# Pairing a minibinder with a BppU N-terminal domain-containing protein

A phenylalanine sits in a loop near the start of the target, a BppU N-terminal domain-containing protein, presenting an aromatic surface beside a strand whose backbone is available for hydrogen bonding.

Target sequence: MNNIRFGGIPYLHLDVYQGHDHVFNIQVEDDSTKEIIRYQEGTLTCKVRRNNPQGGVVLILTPVFNNDTNCVDLLFNSEDTTGVMFSYDNIMEETFYYDIRLDHDEKDEVVCYGDLTMKAGCSQ

Starting 65-residue minibinder: SEELEELRNRYEVLDEQILRLVLAKDEDGSLRLKAVEVEIEYEDEDGNIRTVRIRYDGEPREENQ

In silico complex, binder last:
Amino acid sequence: MNNIRFGGIPYLHLDVYQGHDHVFNIQVEDDSTKEIIRYQEGTLTCKVRRNNPQGGVVLILTPVFNNDTNCVDLLFNSEDTTGVMFSYDNIMEETFYYDIRLDHDEKDEVVCYGDLTMKAGCSQ
Amino acid sequence: SEELEELRNRYEVLDEQILRLVLAKDEDGSLRLKAVEVEIEYEDEDGNIRTVRIRYDGEPREENQ
Repeated sequence: MNNIRFGGIPYLHLDVYQGHDHVFNIQVEDDSTKEIIRYQEGTLTCKVRRNNPQGGVVLILTPVFNNDTNCVDLLFNSEDTTGVMFSYDNIMEETFYYDIRLDHDEKDEVVCYGDLTMKAGCSQ
Repeated sequence: SEELEELRNRYEVLDEQILRLVLAKDEDGSLRLKAVEVEIEYEDEDGNIRTVRIRYDGEPREENQ
């Protein structure tokens, strides 16, 4: 269960099933104009790591701005998650650690961070 | 969050997923969390699976000086 606190960087738990597509939206609003900020490709990065928040990277995602939703979409495509190898054979799930960073205006900021439980898919 | 608690009290919640973070960028370029949108999957009284999207706002409590 997520404990969301406003005004700070959220710690969020995500659940992902290998072989399923998952989408997580990030929308940034300019506080003065109230307009949605549109970021170029490569401005946001999500890294998923094994064992601890400084562990080995198992997945890198580069979210893309979606004009239909006016959001940056973080896509956990089935093909990407199916390619993640678990630490041990025959386990049904593993918890990883991730953050989402935004590199803008000479700043590198954490948008959110947390753990990610990935559940085993059909493919090995 | 009162809407989510009401759903939990009334129905069996099957899944809770965060779908969207809404951030605000202030004049100095700093980011803060403004809202979170959550998708709740639950089973209604008739056994049908239903989905609802709930938005949690950082409701202004009062003007702080």

All structures and binding outcomes here are computational estimates, and none has been measured.

The binder's first strand pairs with the target from Asn25 to Asp31, while its second and third strands touch the target's Ile4 and that phenylalanine, Phe6. Each mutant is made from the incumbent, the best design so far. Residues belong to the binder unless marked as the target's.

## The paired strand

Do proline in place of Ile18 and glutamate in place of Lys25 leave binding intact? No, predicted binding is greatly impaired, and no reliable pose emerges. At one end of the pairing, Ile18 touches target Ile4, Leu12 and Phe24; at the other, Lys25 forms a salt bridge with target Asp105. Glutamate could turn that attraction into repulsion, though neither substitution is tested alone.

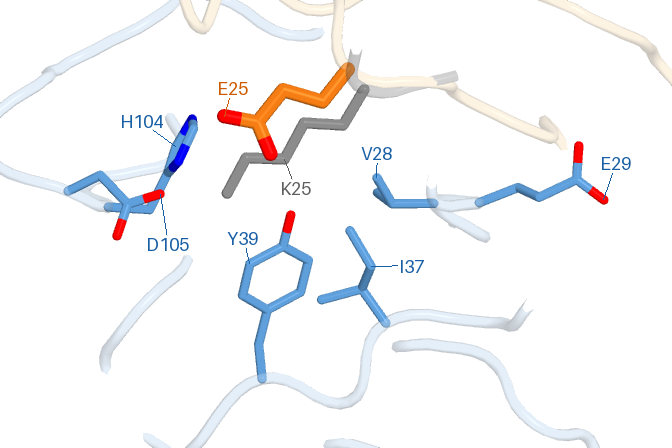
Glutamate in place of Lys25, overlaid on the earlier pose near target His104 and Asp105, with the old side chain gray, the new one orange and target residues blue. Only one of the repeated predictions is pictured each time, with dashes for its possible hydrogen bonds; the description keeps to bonds found in a majority of the models.

A mutant with tyrosine in place of Leu19, Lys25 and Ala35, plus tryptophan in place of Leu33, binds about as well as the incumbent: true or false? False; it is predicted to bind far worse and cannot be placed with confidence. Lys25 lies against target Ile37 and His104, and Leu33 against target Phe6 and Pro10, so large rings may crowd these sites.

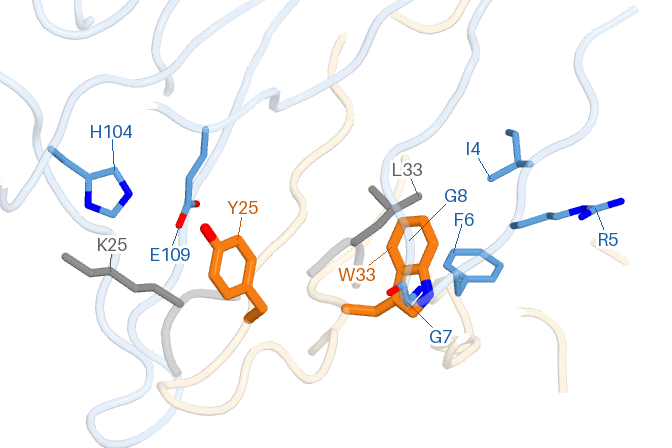
Tyrosine in place of Lys25 and tryptophan in place of Leu33, overlaid near target Phe6 and His104.

With lysine in place of Leu19 and isoleucine in place of Leu21, Val22 and Ala24, would binding remain the same? No, it is expected to increase, and this mutant becomes the incumbent. Residue 21 keeps its backbone bonds and its contact with target Leu12, but trades target Phe24 and Cys112 for Ile26. Isoleucine's branched side chain suits strands and may steady the pairing; the contacts alone do not explain the gain.

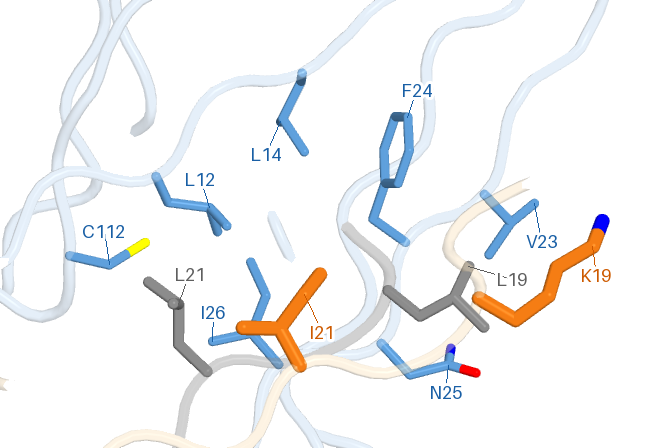
Isoleucine in place of Leu21 and lysine in place of Leu19, beside target Leu12, Asn25 and Ile26.

Is a mutant with leucine in place of Lys19, valine in place of Ile24 and aspartate in place of Glu59 worse at binding? Yes, it is predicted to be worse. Residue 19 loses its backbone bond to target Asn25, although leucine makes that bond in the starting design. Residue 24 still touches target Asp31 and loop residue 59 has no steady partner, leaving the cause uncertain.

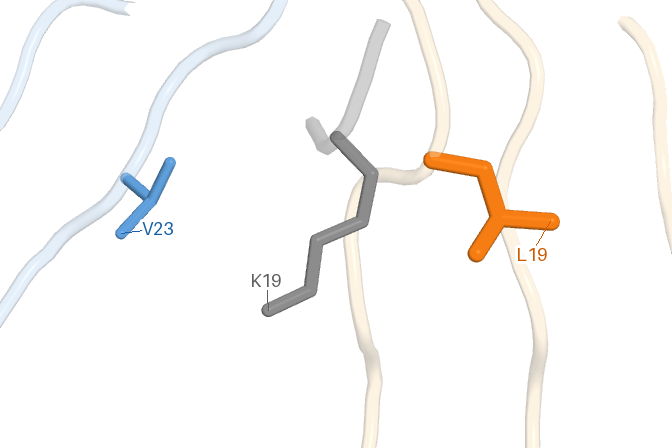
Leucine in place of Lys19, beside target Val23.

Does binding survive proline in place of Ile18 and asparagine in place of Asp28? Yes, modelled binding improves, and both are kept. Where Ile18 only grazes the target, Pro18 nestles against target Ile4, Leu12 and Leu14. In the loop, Asn28 gains a backbone hydrogen bond to target Lys107. Either could help, and the result points toward Glu25 as the problem in the earlier proline mutant.

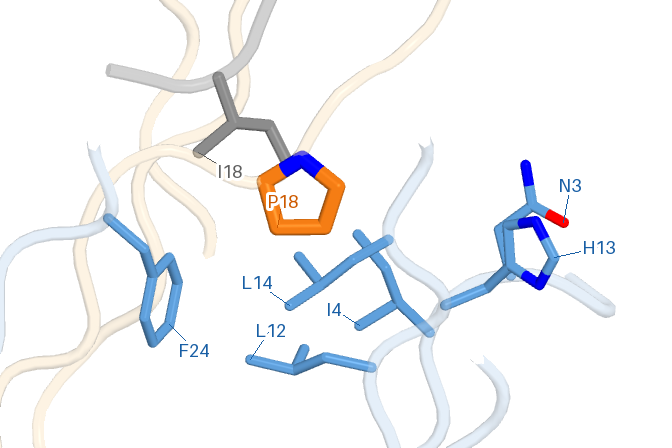
Proline in place of Ile18, among target Ile4, Leu12 and Leu14.

## The hydrophobic face and its borders

Is it true that glutamine in place of Arg20, histidine in place of Lys34 and tryptophan in place of Val36 leave binding about equal? No, predicted binding is worse, and the pose shifts. Residue 20 leaves target Cys71, residue 34 loses its salt bridge to target Glu29, and residue 36 leaves target Phe6 and Leu12. Tryptophan may be too large for valine's niche.

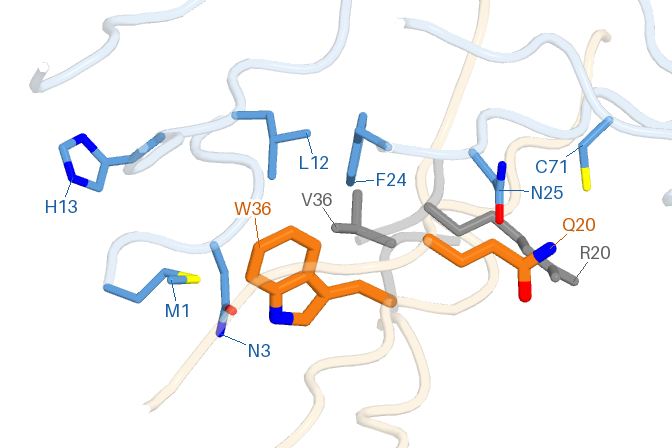
Glutamine in place of Arg20 and tryptophan in place of Val36, with target Leu12, Asn25 and Cys71.

If serine in place of Ile21, isoleucine in place of Leu23 and tryptophan in place of Arg32 were the only differences, would binding hold steady? No, computed binding falls steeply, with no dependable pose. Ile21 now touches target Pro10, Leu12, Phe24, Ile26, Val111 and Cys112, a hydrophobic cluster that small, polar serine probably fills poorly. Tryptophan also cannot reproduce Arg32's salt bridge to target Asp31.

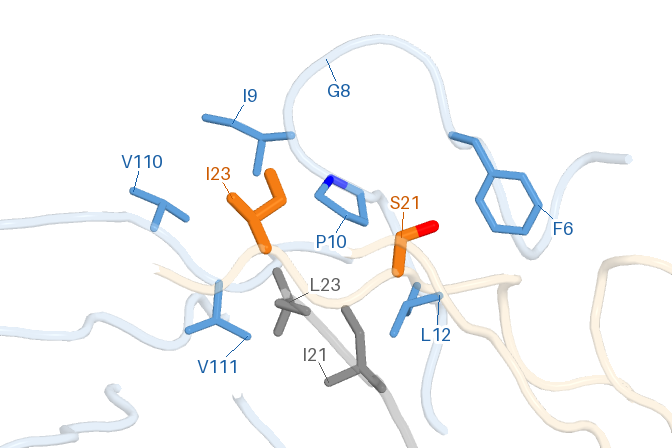
Serine in place of Ile21 and isoleucine in place of Leu23, overlaid near target Pro10, Leu12 and Val111.

Do alanine in place of Leu23 and histidine in place of Lys25 make a weaker binder? Yes, a far weaker one in the prediction, with its placement uncertain. Alanine is probably too short to cover target Val111 as Leu23 does, and histidine may miss Lys25's hydrogen bond to target His104.

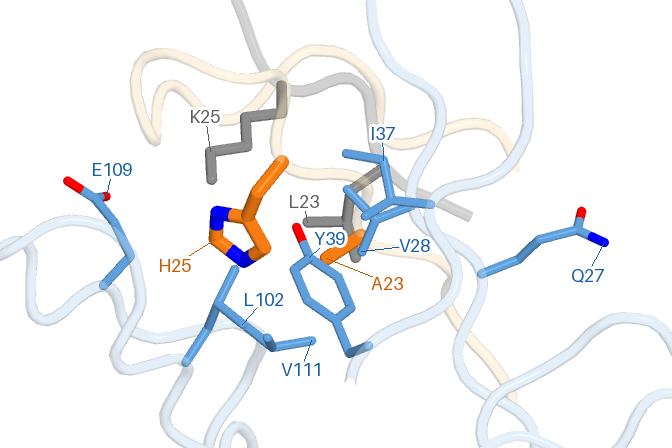
Histidine in place of Lys25 and alanine in place of Leu23, overlaid near target Ile37 and Val111.

Do histidine in place of Asp15, leucine in place of Tyr56 and alanine in place of Gly58 preserve binding? Yes, and they are predicted to improve it, so all are carried forward. The binder's Asp15 sits near the target's own Asp15; histidine replaces that like-charge pairing with a hydrogen bond, a plausible source of the gain. On the third strand, Leu56 keeps target Ile4 and Phe6 but releases Met1, while Ala58 just brushes target Phe6.

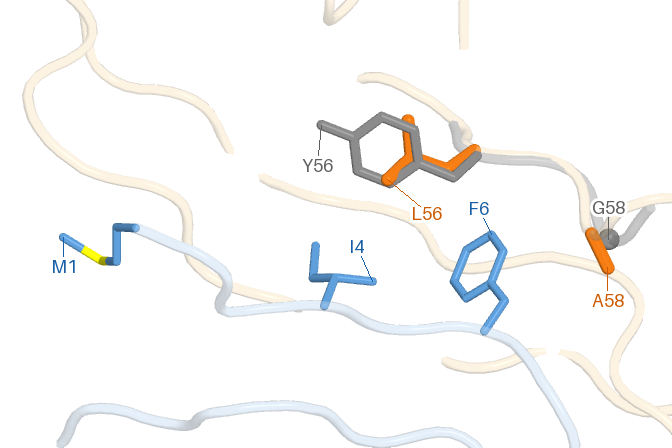
Leucine in place of Tyr56 and alanine in place of Gly58, beside target Met1, Ile4 and Phe6.

With leucine in place of Lys19 and tryptophan in place of Val38, binding matches the incumbent's: true or false? False; modelled binding is far worse. Leu19 retains the backbone bond to target Asn25, and Trp38 reaches target Asn2 as well as Ile4. However, His15, Pro18 and Ile21 lose target Asp15, Ile4 and Val111 respectively, suggesting that the added bulk disturbs the fit.

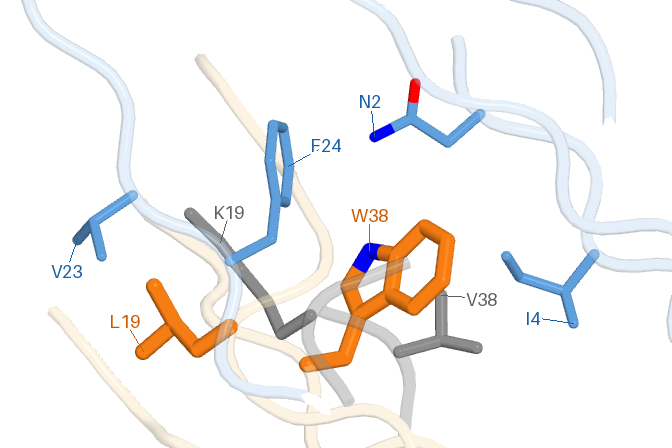
Leucine in place of Lys19 and tryptophan in place of Val38, with target Asn2, Ile4 and Val23.

## The polar rim and second strand

Would binding stay the same with serine in place of Arg20 and valine in place of Leu33? No, it is expected to decrease. Ser20 lacks arginine's hydrogen bond to target Asn25 and its contact with target Cys71, whereas Val33 still touches target Phe6 and Pro10. Lost reach at position 20 seems the likelier cause.

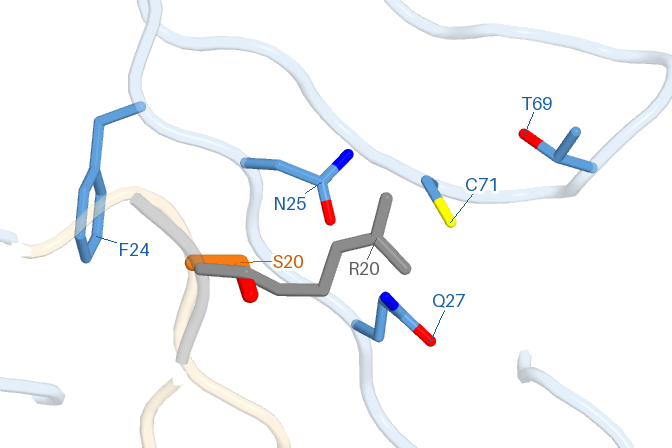
Serine in place of Arg20, near target Asn25 and Cys71.

Is binding worse with glutamine in place of Lys25 and tryptophan in place of Ser30? No, the predictions are comparable, and the incumbent stays. Gln25 keeps the backbone pairing and target Ile37, and hydrogen-bonds to target Tyr39 instead of engaging His104 and Asp105. Trp30 adds packing against target Lys107 and Glu109. The salt bridge thus appears dispensable, though tryptophan may be compensating.

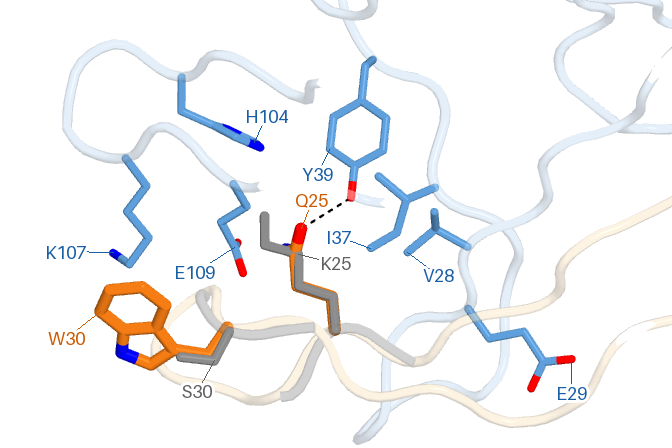
Glutamine in place of Lys25 and tryptophan in place of Ser30, with target Tyr39, Lys107 and Glu109.

Does binding withstand glutamate in place of Lys19, phenylalanine in place of Leu31 and glycine in place of Arg32? No, predicted binding suffers badly. Residue 19 keeps its backbone bond, but residue 31 trades target Leu102 and Glu109 for Val28, and glycine removes the salt bridge to target Asp31. The binder shifts and Pro18 loses its hydrophobic partners, so the disturbance seems to spread along the interface.

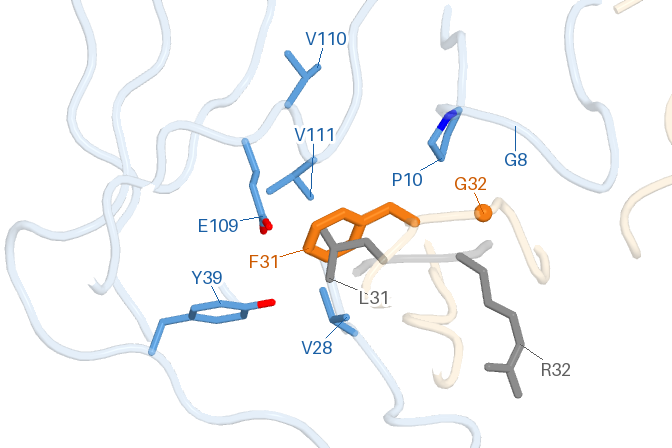
Phenylalanine in place of Leu31 and glycine in place of Arg32, near target Pro10, Val28 and Val111.

Is it true that binding is about equal with asparagine in place of His15 and Lys34, leucine in place of Pro18 and lysine in place of Val36? No, computed binding is far worse, without a trustworthy pose. Asn34 cannot form the salt bridge to target Glu29, and Lys36 puts a charge where valine meets target Phe6 and Leu12. Both could be costly, as could disturbing the contacts of His15 and Pro18.

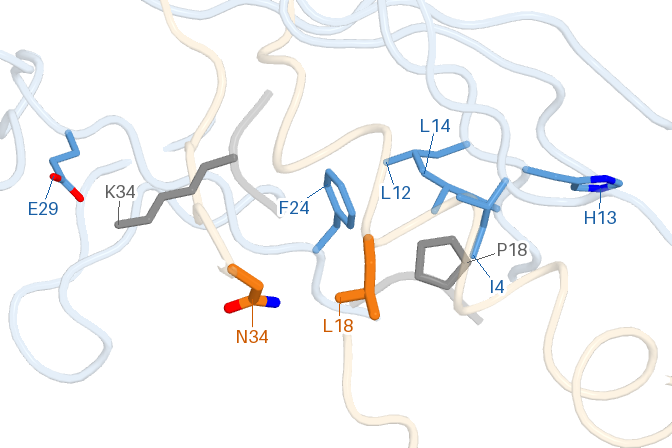
Leucine in place of Pro18 and asparagine in place of Lys34, overlaid near target Leu12, Leu14 and Glu29.

Would arginine in place of Leu31 and glutamate in place of Arg32 leave binding unchanged? No, it is predicted to drop sharply, and the pose is unresolved. Arginine brings charge to leucine's site against target Leu102 and Val111, while glutamate would probably repel target Asp31, Arg32's partner.

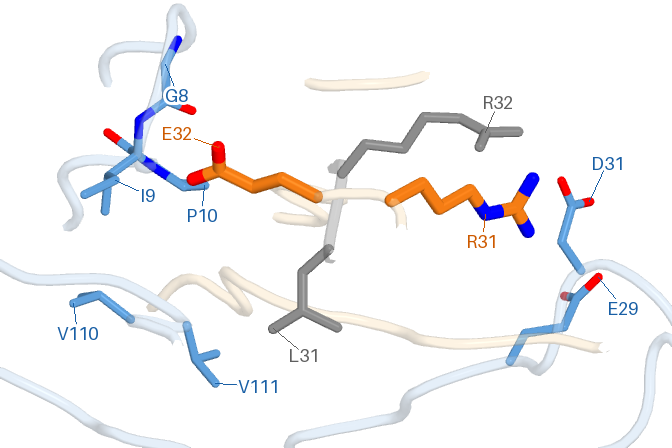
Arginine in place of Leu31 and glutamate in place of Arg32, overlaid near target Asp31 and Val111.

## Along the first strand

Is a mutant with aspartate in place of His15, isoleucine in place of Pro18 and valine in place of Ile22 a poorer binder? Yes, restoring these starting residues lowers predicted binding. The hydrogen bond to target Asp15 disappears, Ile18 merely skims target Phe24, and the pose moves. Residue 22 hardly meets target Gln27 either way, so positions 15 and 18 are the stronger suspects.

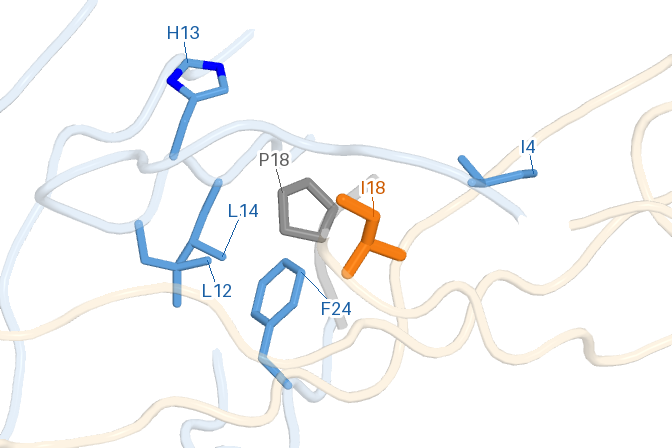
Isoleucine in place of Pro18, near target Ile4, Leu12, Leu14 and Phe24.

Is binding left intact by asparagine in place of Ile21, Ile22 and Arg53, together with lysine in place of Leu31? No, modelled binding is severely impaired, and no convincing complex forms. Ile22 and Arg53 have little target contact, so the likelier cost is putting polar groups where Ile21 and Leu31 cover hydrophobic surface around target Val111.

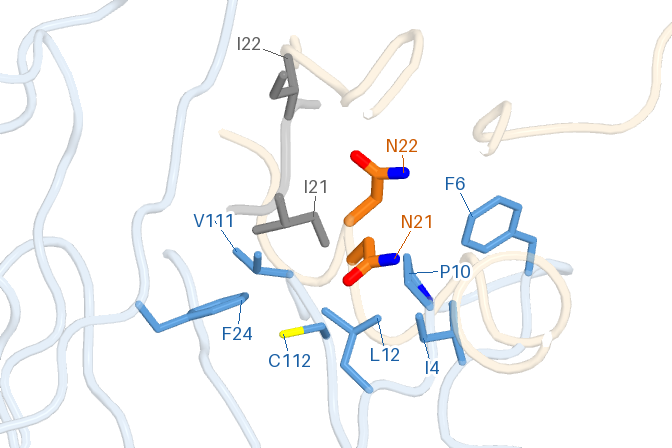
Asparagine in place of Ile21 and Ile22, overlaid near target Leu12, Phe24 and Val111.

## The whole interface

The best design is predicted to bind far better than the start. It carries His15, Pro18, Lys19, Ile21, Ile22, Ile24, Asn28, Leu56 and Ala58.

Final sequence: SEELEELRNRYEVLHEQPKRIILIKDENGSLRLKAVEVEIEYEDEDGNIRTVRIRLDAEPREENQ

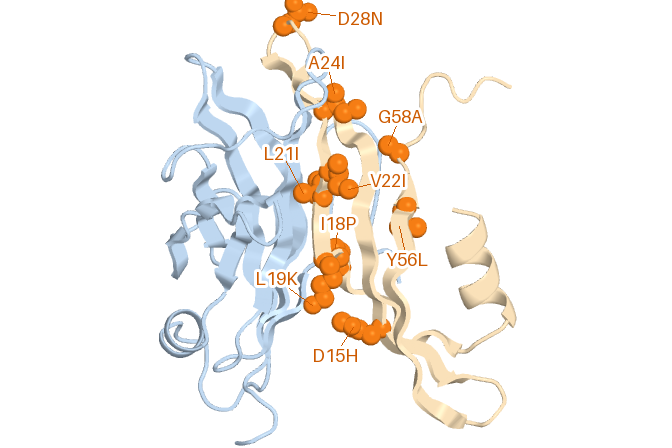
The final complex, with the target pale blue, the binder pale orange and side chains that differ from the start as orange spheres.

Because substitutions come in groups, preferences at single positions remain inferences. The predictions favor a strand whose residues 19, 21, 23 and 25 pair with the backbone of target Asn25, Gln27, Glu29 and Asp31. They favor moderately sized nonpolar side chains alongside it: Pro18 and Ile21 around target Leu12, Leu23 and Leu31 on target Val111, and Leu33, Val36, Val38 and Leu56 along the target loop bearing Ile4 and Phe6.

At the rim, they favor a hydrogen-bonding partner at 15, arginine's reach at 20, a long polar side chain at 25, and positive charges at 32 and 34 facing target Asp31 and Glu29. They disfavor acidic residues at 15, 25 and 32, polar or charged residues at 21, 31 and 36, and tryptophan at 36 or 38.